The target is a GrpB family protein from Eubacteriales, or possibly one domain of it. Its binding site combines helices, strands and loops, and the binder is a 66-residue minibinder. All complexes described here are computer models, so the binding outcomes drawn from them are predictions rather than measurements.

Target sequence: MIVKVVPHDPSWEEMYRAESPVIAHILKDILVDIHHIGSTAVKGLSAKPIIDIMPVVTDITLVDRYDAAFEALGYECMGEFGIPGRRYLRKGGDTRTHQVHIFEKSNLWDIRRHLAVRDYLRAHPKTATEYGQLKAALADKFPDDIKGYCDGKDSFVKRLEQDALRWYQVNHGKYASRPVQPS

Starting binder: MKIDELTEEELKKVLSKDEFEAFMYFLEKKGGSKDENITLEEFKKLFSDEEFKSNISFFMFAFYVL

Predicted starting complex, target first:
């Protein structure tokens, strides 16, 4: 999973565009939205070459009905896998290619934090470059030491999330909390 | 599956070696433990149930998505 941080590859967007319609079709009766998330969704951001996809659905409990259809695509269905109210799916085994994170539309916290980080980095190319350079330097310095890699980026990712959520709220992202509007 | 309900042995079956090492290190840092050989069951005692679930949720977001 860890180790390889590579420059942004335009084929990552092509991989998302190839996979997302198939996922959307499986979920069509309950699908609200579907997003490319994570570092591969940000042009100019060096990242691990794993495509993160986030469908948003009307009712998370209905997703389990589609496990067989996802398995036919090569996904392993992992349930919540540590995030309450999520359905997590992974594809590619030891050479992971795709990860799917499904949330119910009412789960504004999880949706917001995933989209806020993506949108913030898209809007702040210097920050995206800085984060990508940090990851690449850590992967080079700690090629066999996952602890050193994670430790070295911890403060950056904590600050990034805080900044992204604040920015997302101010810029009225789709899932941001909204003030009451008199109209 | 509910990660917070898995034994260490069960968790190793769904995480790679590197993923498991990163997860345990994350818990060590959050718990302030200086014992490098502390078990998952001992970590569960260091956190309230809600803290343990919250820490797992952040790890999954930070490690896999960010």
């Amino acid at each position: 999973m860890i180790v390889k941080v590579v420059p942004h590859d335009p084929s990552w967007e092509e991989m998302y565009r190839a996979e997302s319609p198939v996922i959307a079709h499986i979920l069509k009766d309950i699908l609200v939205d579907i997003h490319h998330i994570g570092s591969t969704a940000v042009k100019g951001l060096s990242a691990k070459p794993i495509i993160d996809i986030m469908p948003v659905v009307t009712d998370i409990t209905l997703v389990d009905r589609y496990d067989a259809a996802f398995e036919a695509l090569g996904y392993e269905c992992m349930g919540e896998f540590g995030i309450p109210g999520r359905r997590y799916l992974r594809k590619g085994g030891d050479t992971r290619t795709h990860q799917v994170h499904i949330f119910e539309k009412s789960n504004l916290w999880d949706i917001r934090r995933h989209l806020a980080v993506r949108d913030y980095l898209r809007a702040h190319p210097k920050t995206a470059t800085e984060y990508g350079q940090l990851k690449a330097a850590l992967a080079d310095k700690f090629p066999d030491d996952i602890k050193g890699y994670c430790d070295g980026k911890d403060s950056f990712v904590k600050r990034l999330e805080q900044d992204a959520l604040r920015w997302y709220q101010v810029n009225h992202g789709k899932y941001a909390s909204r003030p009451v509007q008199p109209s | 599956m509910k990660i917070d309900e898995l034994t260490e042995e069960e968790l190793k079956k769904v995480l790679s070696k590197d993923e498991f090492e990163a997860f345990m290190y994350f818990l060590e840092k959050k718990g302030g433990s200086k014992d490098e050989n502390i078990t998952l069951e001992e970590f569960k005692k260091l956190f309230s149930d809600e803290e343990f679930k919250s820490n797992i949720s952040f790890f999954m977001f930070a490690f896999y998505v960010l």

On the target, one part of the site includes Met78, Phe81, Gly82 and Ile83. Another is helical, with Ile146 and Cys150 among charged residues such as Lys147, Asp151, Lys158 and Glu161. Every mutation is in the binder. Each variant is built on and compared with the reference, the best design up to that point.

## Variant 1: E19I/F61Q

E19I/F61Q is predicted to bind far worse, and no reliable binding mode emerges. In the reference, binder Glu19 forms a salt bridge with target Arg96, while Phe61 rests against target Arg113, His114 and Glu161. Isoleucine removes the charge and glutamine the aromatic surface, so either could be responsible.

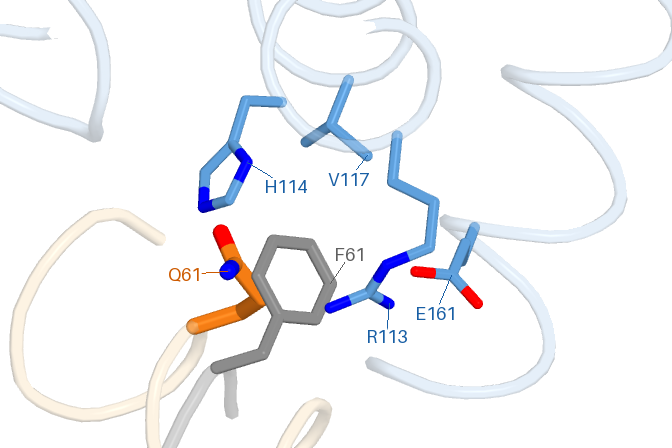
F61Q near target Arg113, His114, Val117 and Glu161, with the old side chain gray, the new one orange and target residues blue. Only one of the repeated predictions is pictured each time, with dashes for its possible hydrogen bonds; the text follows the consensus of the predictions, so the two can differ.

## Variant 2: F58S

F58S leaves predicted affinity about the same. Phe58, in the binder's fourth helix, lies against target Lys158, whereas serine only grazes target Arg113. The phenyl ring apparently contributes little. The starting design remains the reference.

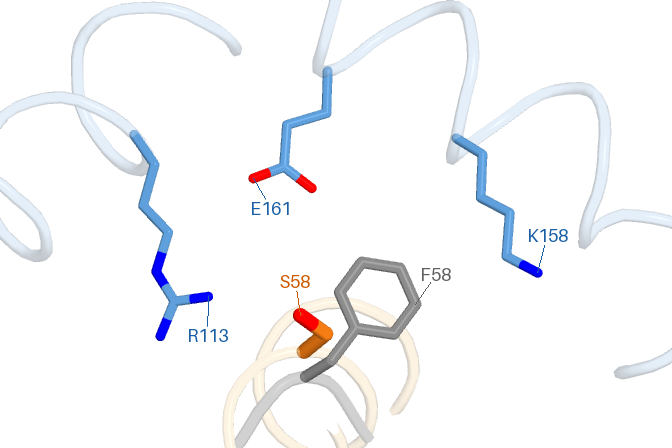
F58S with target Arg113, Lys158 and Glu161.

## Variant 3: K2Y/K53A

Predicted affinity is much lower for K2Y/K53A, which cannot be placed on the target with confidence. Binder Lys2 pairs with target Glu80 in the reference, while Lys53 only brushes target Gly82. Losing the salt bridge is a plausible cause, but the mutations are not tested separately.

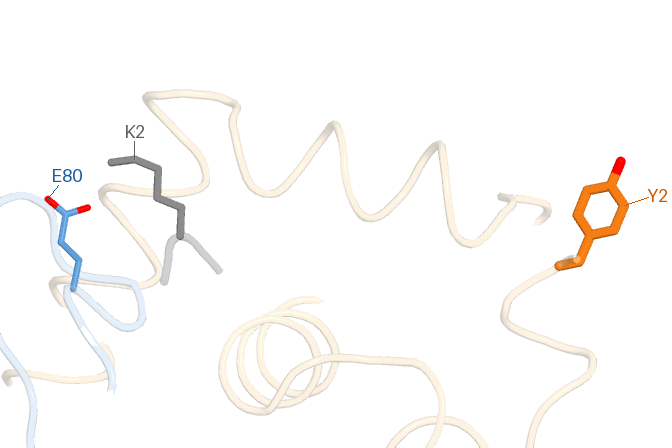
K2Y near target Glu80, with the variant overlaid on the earlier design's pose.

## Variant 4: F58W

With F58W, the design is predicted to bind better. Tryptophan keeps the contact with target Lys158 and also packs against target Glu161. Since serine here makes little difference, the gain probably comes from the larger indole covering side-chain surface that phenylalanine misses. This variant becomes the reference.

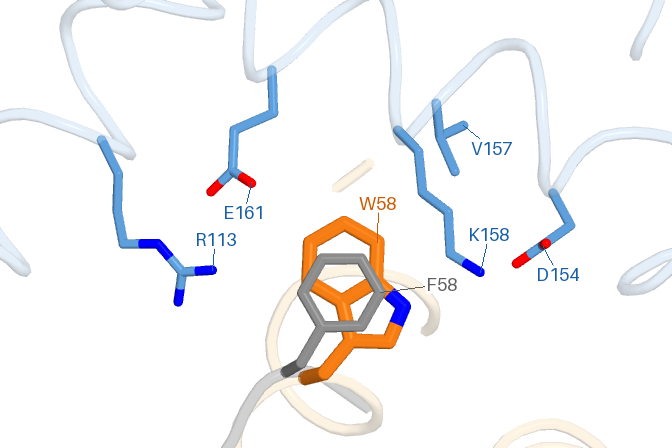
F58W with target Arg113, Asp154, Val157, Lys158 and Glu161.

## Variant 5: E21D/M60Y

E21D/M60Y is predicted to bind much worse and yields no dependable complex. In the reference, binder Glu21 only skims target Ile146 and Lys147, but Met60 sits against target Phe81, Gly82 and Ile83. A rigid tyrosine may fit that loop less well than flexible methionine, although the shorter acid at position 21 could also matter.

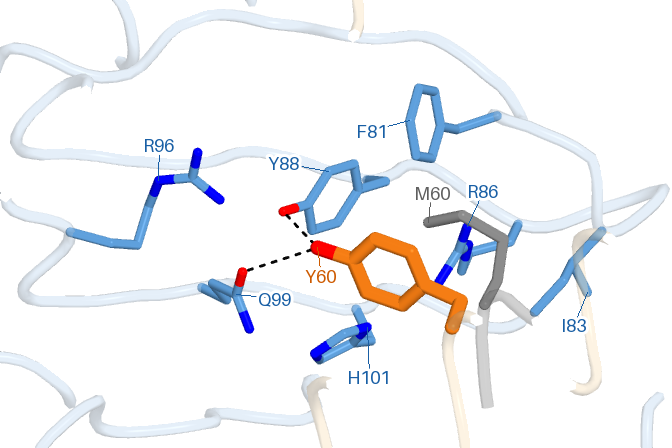
M60Y with target Phe81, Ile83, Arg86, Tyr88, Arg96, Gln99 and His101.

## Variant 6: A22L

A22L lowers predicted affinity. Ala22, in the binder's second helix, contacts target Ile146, and leucine extends this to Lys147 and Cys150. However, binder Asp18 loses its contact with Ile146, and the bridge from binder Glu19 to target Arg96 disappears. The extra bulk probably disturbs the seating of the helix.

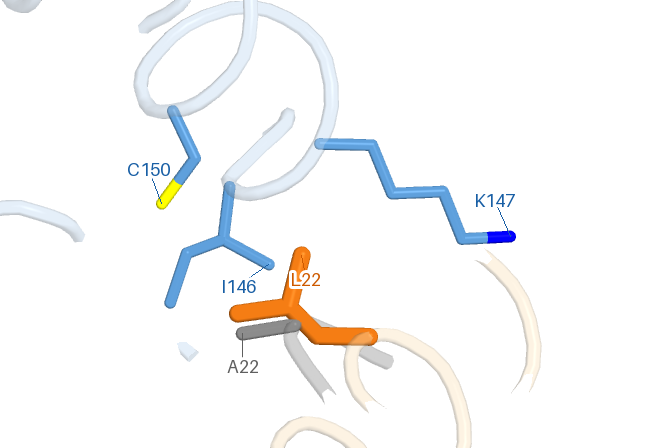
A22L with target Ile146, Lys147 and Cys150.

## Variant 7: I3A

Predicted affinity falls sharply with I3A, and the binder's placement becomes uncertain. Ile3, in the binder's N-terminal loop, normally lies against target Phe81 and Gly82. Alanine's methyl group is probably too small to preserve this hydrophobic packing.

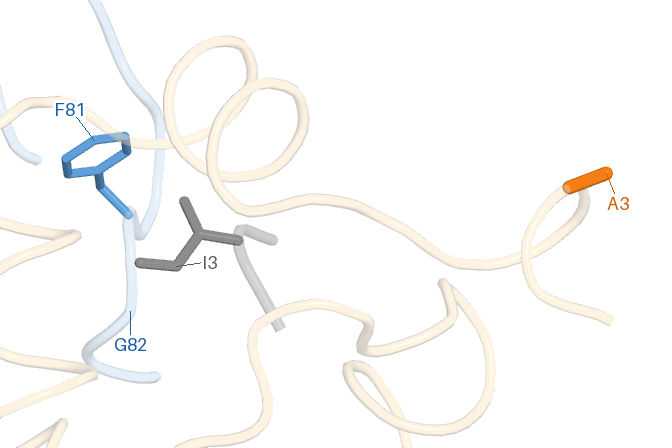
I3A near target Phe81 and Gly82, with the variant overlaid on the earlier design's pose.

## Variant 8: Y25V

Y25V is predicted to bind far worse. Tyr25, in the binder's second helix, covers target Lys147, Cys150 and Asp151 and hydrogen-bonds to Asp151. With valine, the binder shifts and position 25 meets target Phe81 instead. Binder Met1 loses its backbone hydrogen bonds to target Met78 and Phe81, while binder Asp18 and Glu21 approach the like-charged target Glu80. Tyrosine thus appears to anchor the binder's orientation.

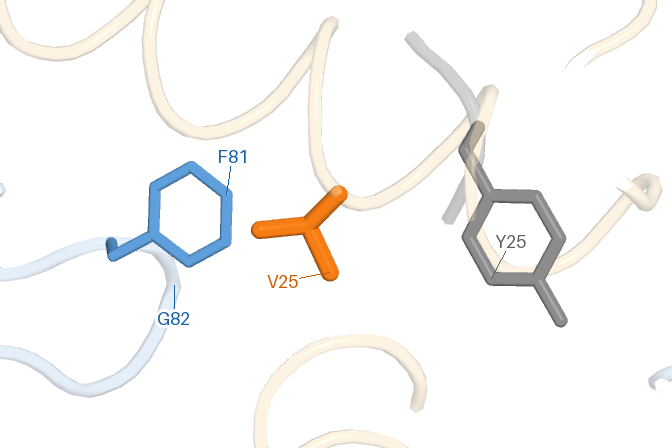
Y25V with target Phe81 and Gly82, with the old binder overlaid on the new pose.

## Variant 9: F43Y/Y64F

For F43Y/Y64F, predicted affinity is essentially unchanged. Position 43, in the binder's third helix, has no lasting target contact with either residue. Tyr64 lightly touches target Asp52, Tyr88, Arg96 and Gln99, and Phe64 makes a backbone hydrogen bond to Gln99, with no evident net benefit. The pair is not retained.

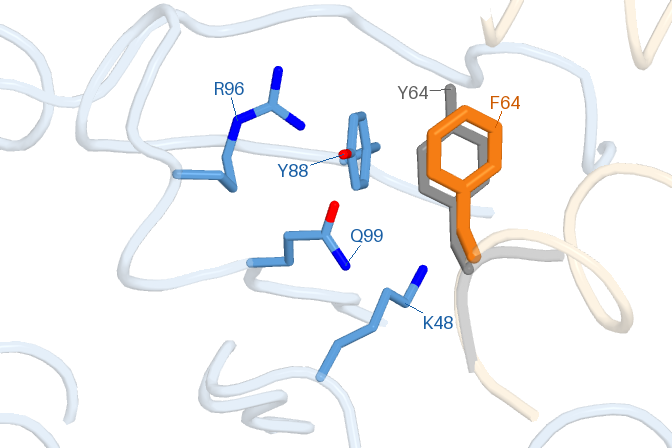
Y64F with target Lys48, Tyr88, Arg96 and Gln99.

## Variant 10: M1E/D18N

M1E/D18N is predicted to bind much worse, with no trustworthy docking arrangement. In the reference, binder Met1 holds target Met78 and Phe81 through packing and backbone hydrogen bonds, and binder Asp18 contacts target Met1 and Ile146. Glutamate probably suits the nonpolar Met78 and Phe81 poorly, but a contribution from D18N cannot be excluded.

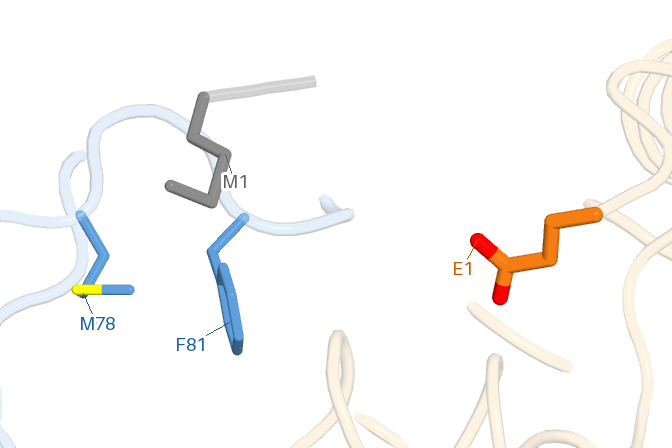
M1E near target Met78 and Phe81, with the variant overlaid on the earlier design's pose.

## Variant 11: I38L/Y64F

Predicted affinity is higher with I38L/Y64F. Binder loop position 38 makes no persistent target contact before or after, and Phe64 grazes the same target residues as Tyr64. Binder Asp18 loses its packing against target Ile146. These contacts do not explain the gain, and neither mutation is tested alone. Both are carried forward with F58W in the new reference.

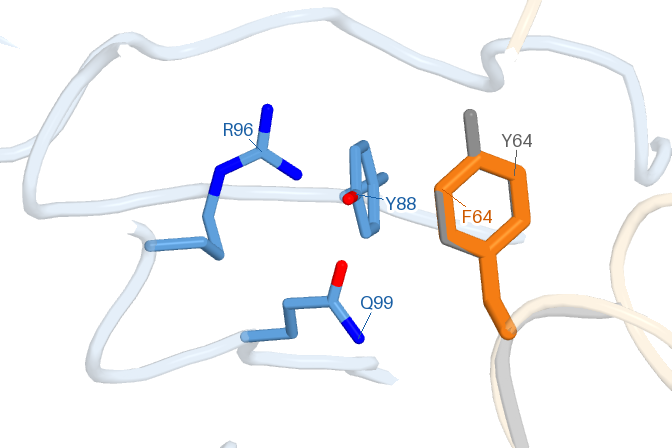
Y64F with target Tyr88, Arg96 and Gln99.

## Variant 12: E19K/M60F

E19K/M60F is predicted to bind far worse. Binder Lys19 touches target Ile146, but places a positive charge beside target Arg96, where glutamate formed a salt bridge. Phe60 keeps methionine's contacts with target Phe81, Gly82 and Ile83. Elsewhere, binder Tyr25 and Phe26 leave target Cys150, and Tyr25 loses its hydrogen bond to target Asp151. Repulsion is a likely factor, though the ring at position 60 may share the blame.

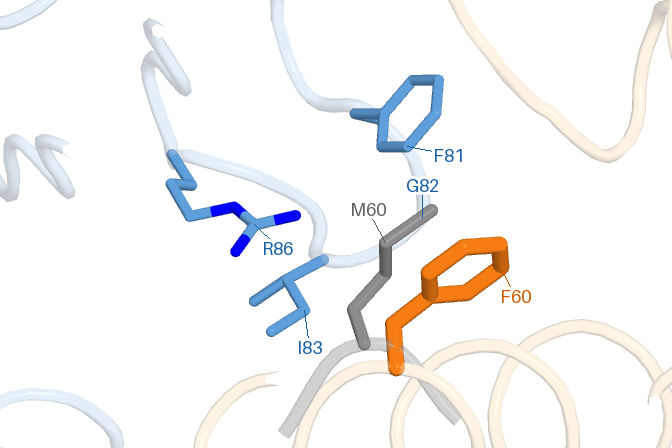
M60F with target Phe81, Gly82, Ile83 and Arg86.

## Variant 13: F63L

F63L greatly lowers predicted affinity. Phe63, in the binder's fourth helix, packs against target Ile146 and Cys150. Leucine gives up this packing and makes a backbone hydrogen bond to target Lys48. Binder Phe26 also loses Cys150, and binder Lys30 nears the like-charged target Lys158. This patch seems to need the ring's size and shape as well as its hydrophobicity.

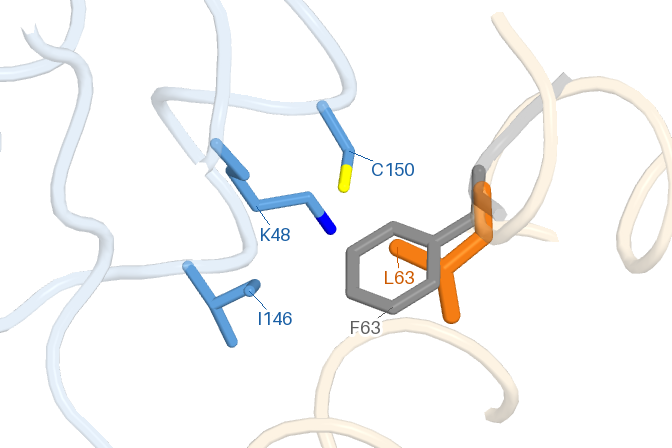
F63L with target Lys48, Ile146 and Cys150.

## Variant 14: K30E

With K30E, the design is predicted to bind much worse. Neither residue at this position in the binder's second helix contacts the target consistently. Binder Leu66 gains a backbone hydrogen bond to target Lys135, but binder Lys29 loses its salt bridge to target Asp154. The new acid may compete for Lys29, though direct contacts do not account for so large a drop.

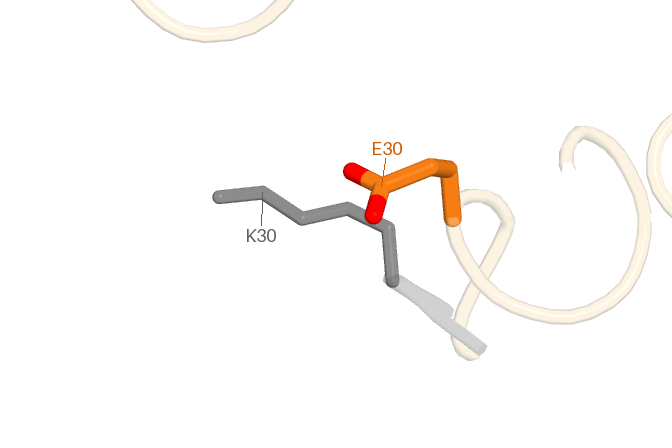
K30E, with no target residue close enough to be drawn.

## Variant 15: M60D

Predicted affinity is far lower with M60D. Aspartate keeps target Ile83 and gains a salt bridge to target Arg86, but gives up methionine's packing against target Phe81 and Gly82. Binder Leu66 also loses target Val157. The new ion pair and added contacts elsewhere apparently cannot replace methionine's fit against this nonpolar loop.

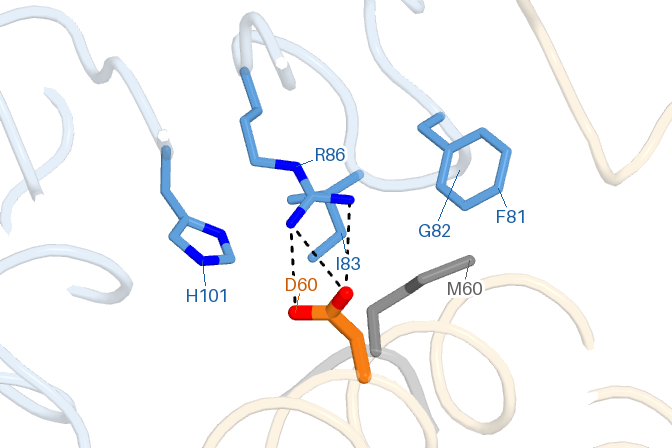
M60D with target Phe81, Gly82, Ile83, Arg86 and His101.

## Variant 16: E5K/S16D

E5K/S16D is predicted to bind far worse. Both positions lie in binder loops and lack stable target contacts before and after. The N-terminus nevertheless rearranges: binder Met1 loses its packing against target Met78 and Phe81, and binder Ile3 now hydrogen-bonds to Met78 through the backbone. The altered charges may act indirectly, but their effects cannot be separated.

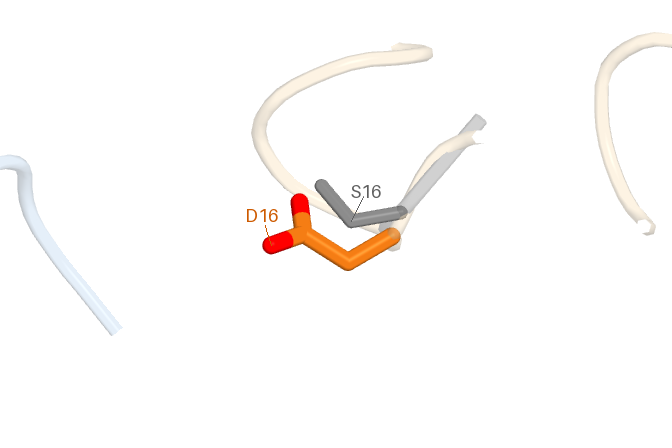
S16D, with no target residue close enough to be drawn.

## Final design

The best design is variant 11, which carries I38L/F58W/Y64F. It is predicted to bind far better than the starting design, and its interface is modeled with confidence.

Final binder: MKIDELTEEELKKVLSKDEFEAFMYFLEKKGGSKDENLTLEEFKKLFSDEEFKSNISWFMFAFFVL

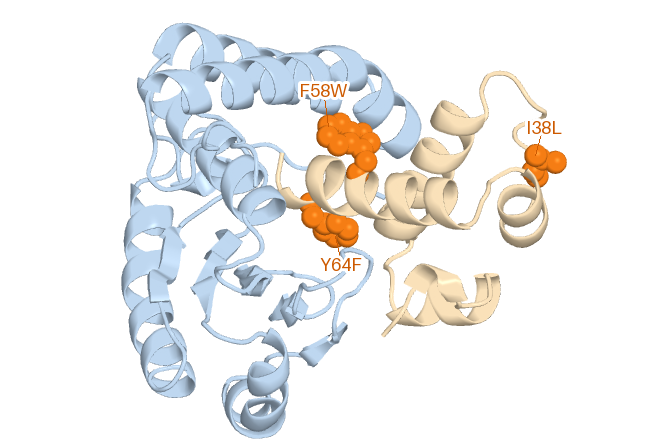
The final complex, with the target pale blue, the binder pale orange and side chains that differ from the start shown as orange spheres.

## What the target favors

The predictions favor a binder that grips two nonpolar patches. The target's surface from Met78 to Ile83 takes aliphatic side chains from binder Met1, Ile3, Val14, Leu15 and Met60, with single mutations supporting isoleucine at 3 and methionine at 60. The patch around target Ile146 and Cys150 favors aromatic Tyr25 and Phe63 and a small residue at binder position 22.

Beside these, the predictions favor tryptophan at binder position 58, against target Lys158 and Glu161. Binder Phe61 against target His114, and the salt bridges from binder Glu19 to target Arg96 and from binder Lys29 to target Asp151 and Asp154, also appear worth keeping, though none is tested in isolation.

The models disfavor shrinking the anchors at binder positions 3, 25 and 63, adding bulk at 22, and placing an acid at 60. Charge reversals also call for caution, even without direct target contact, as at position 30.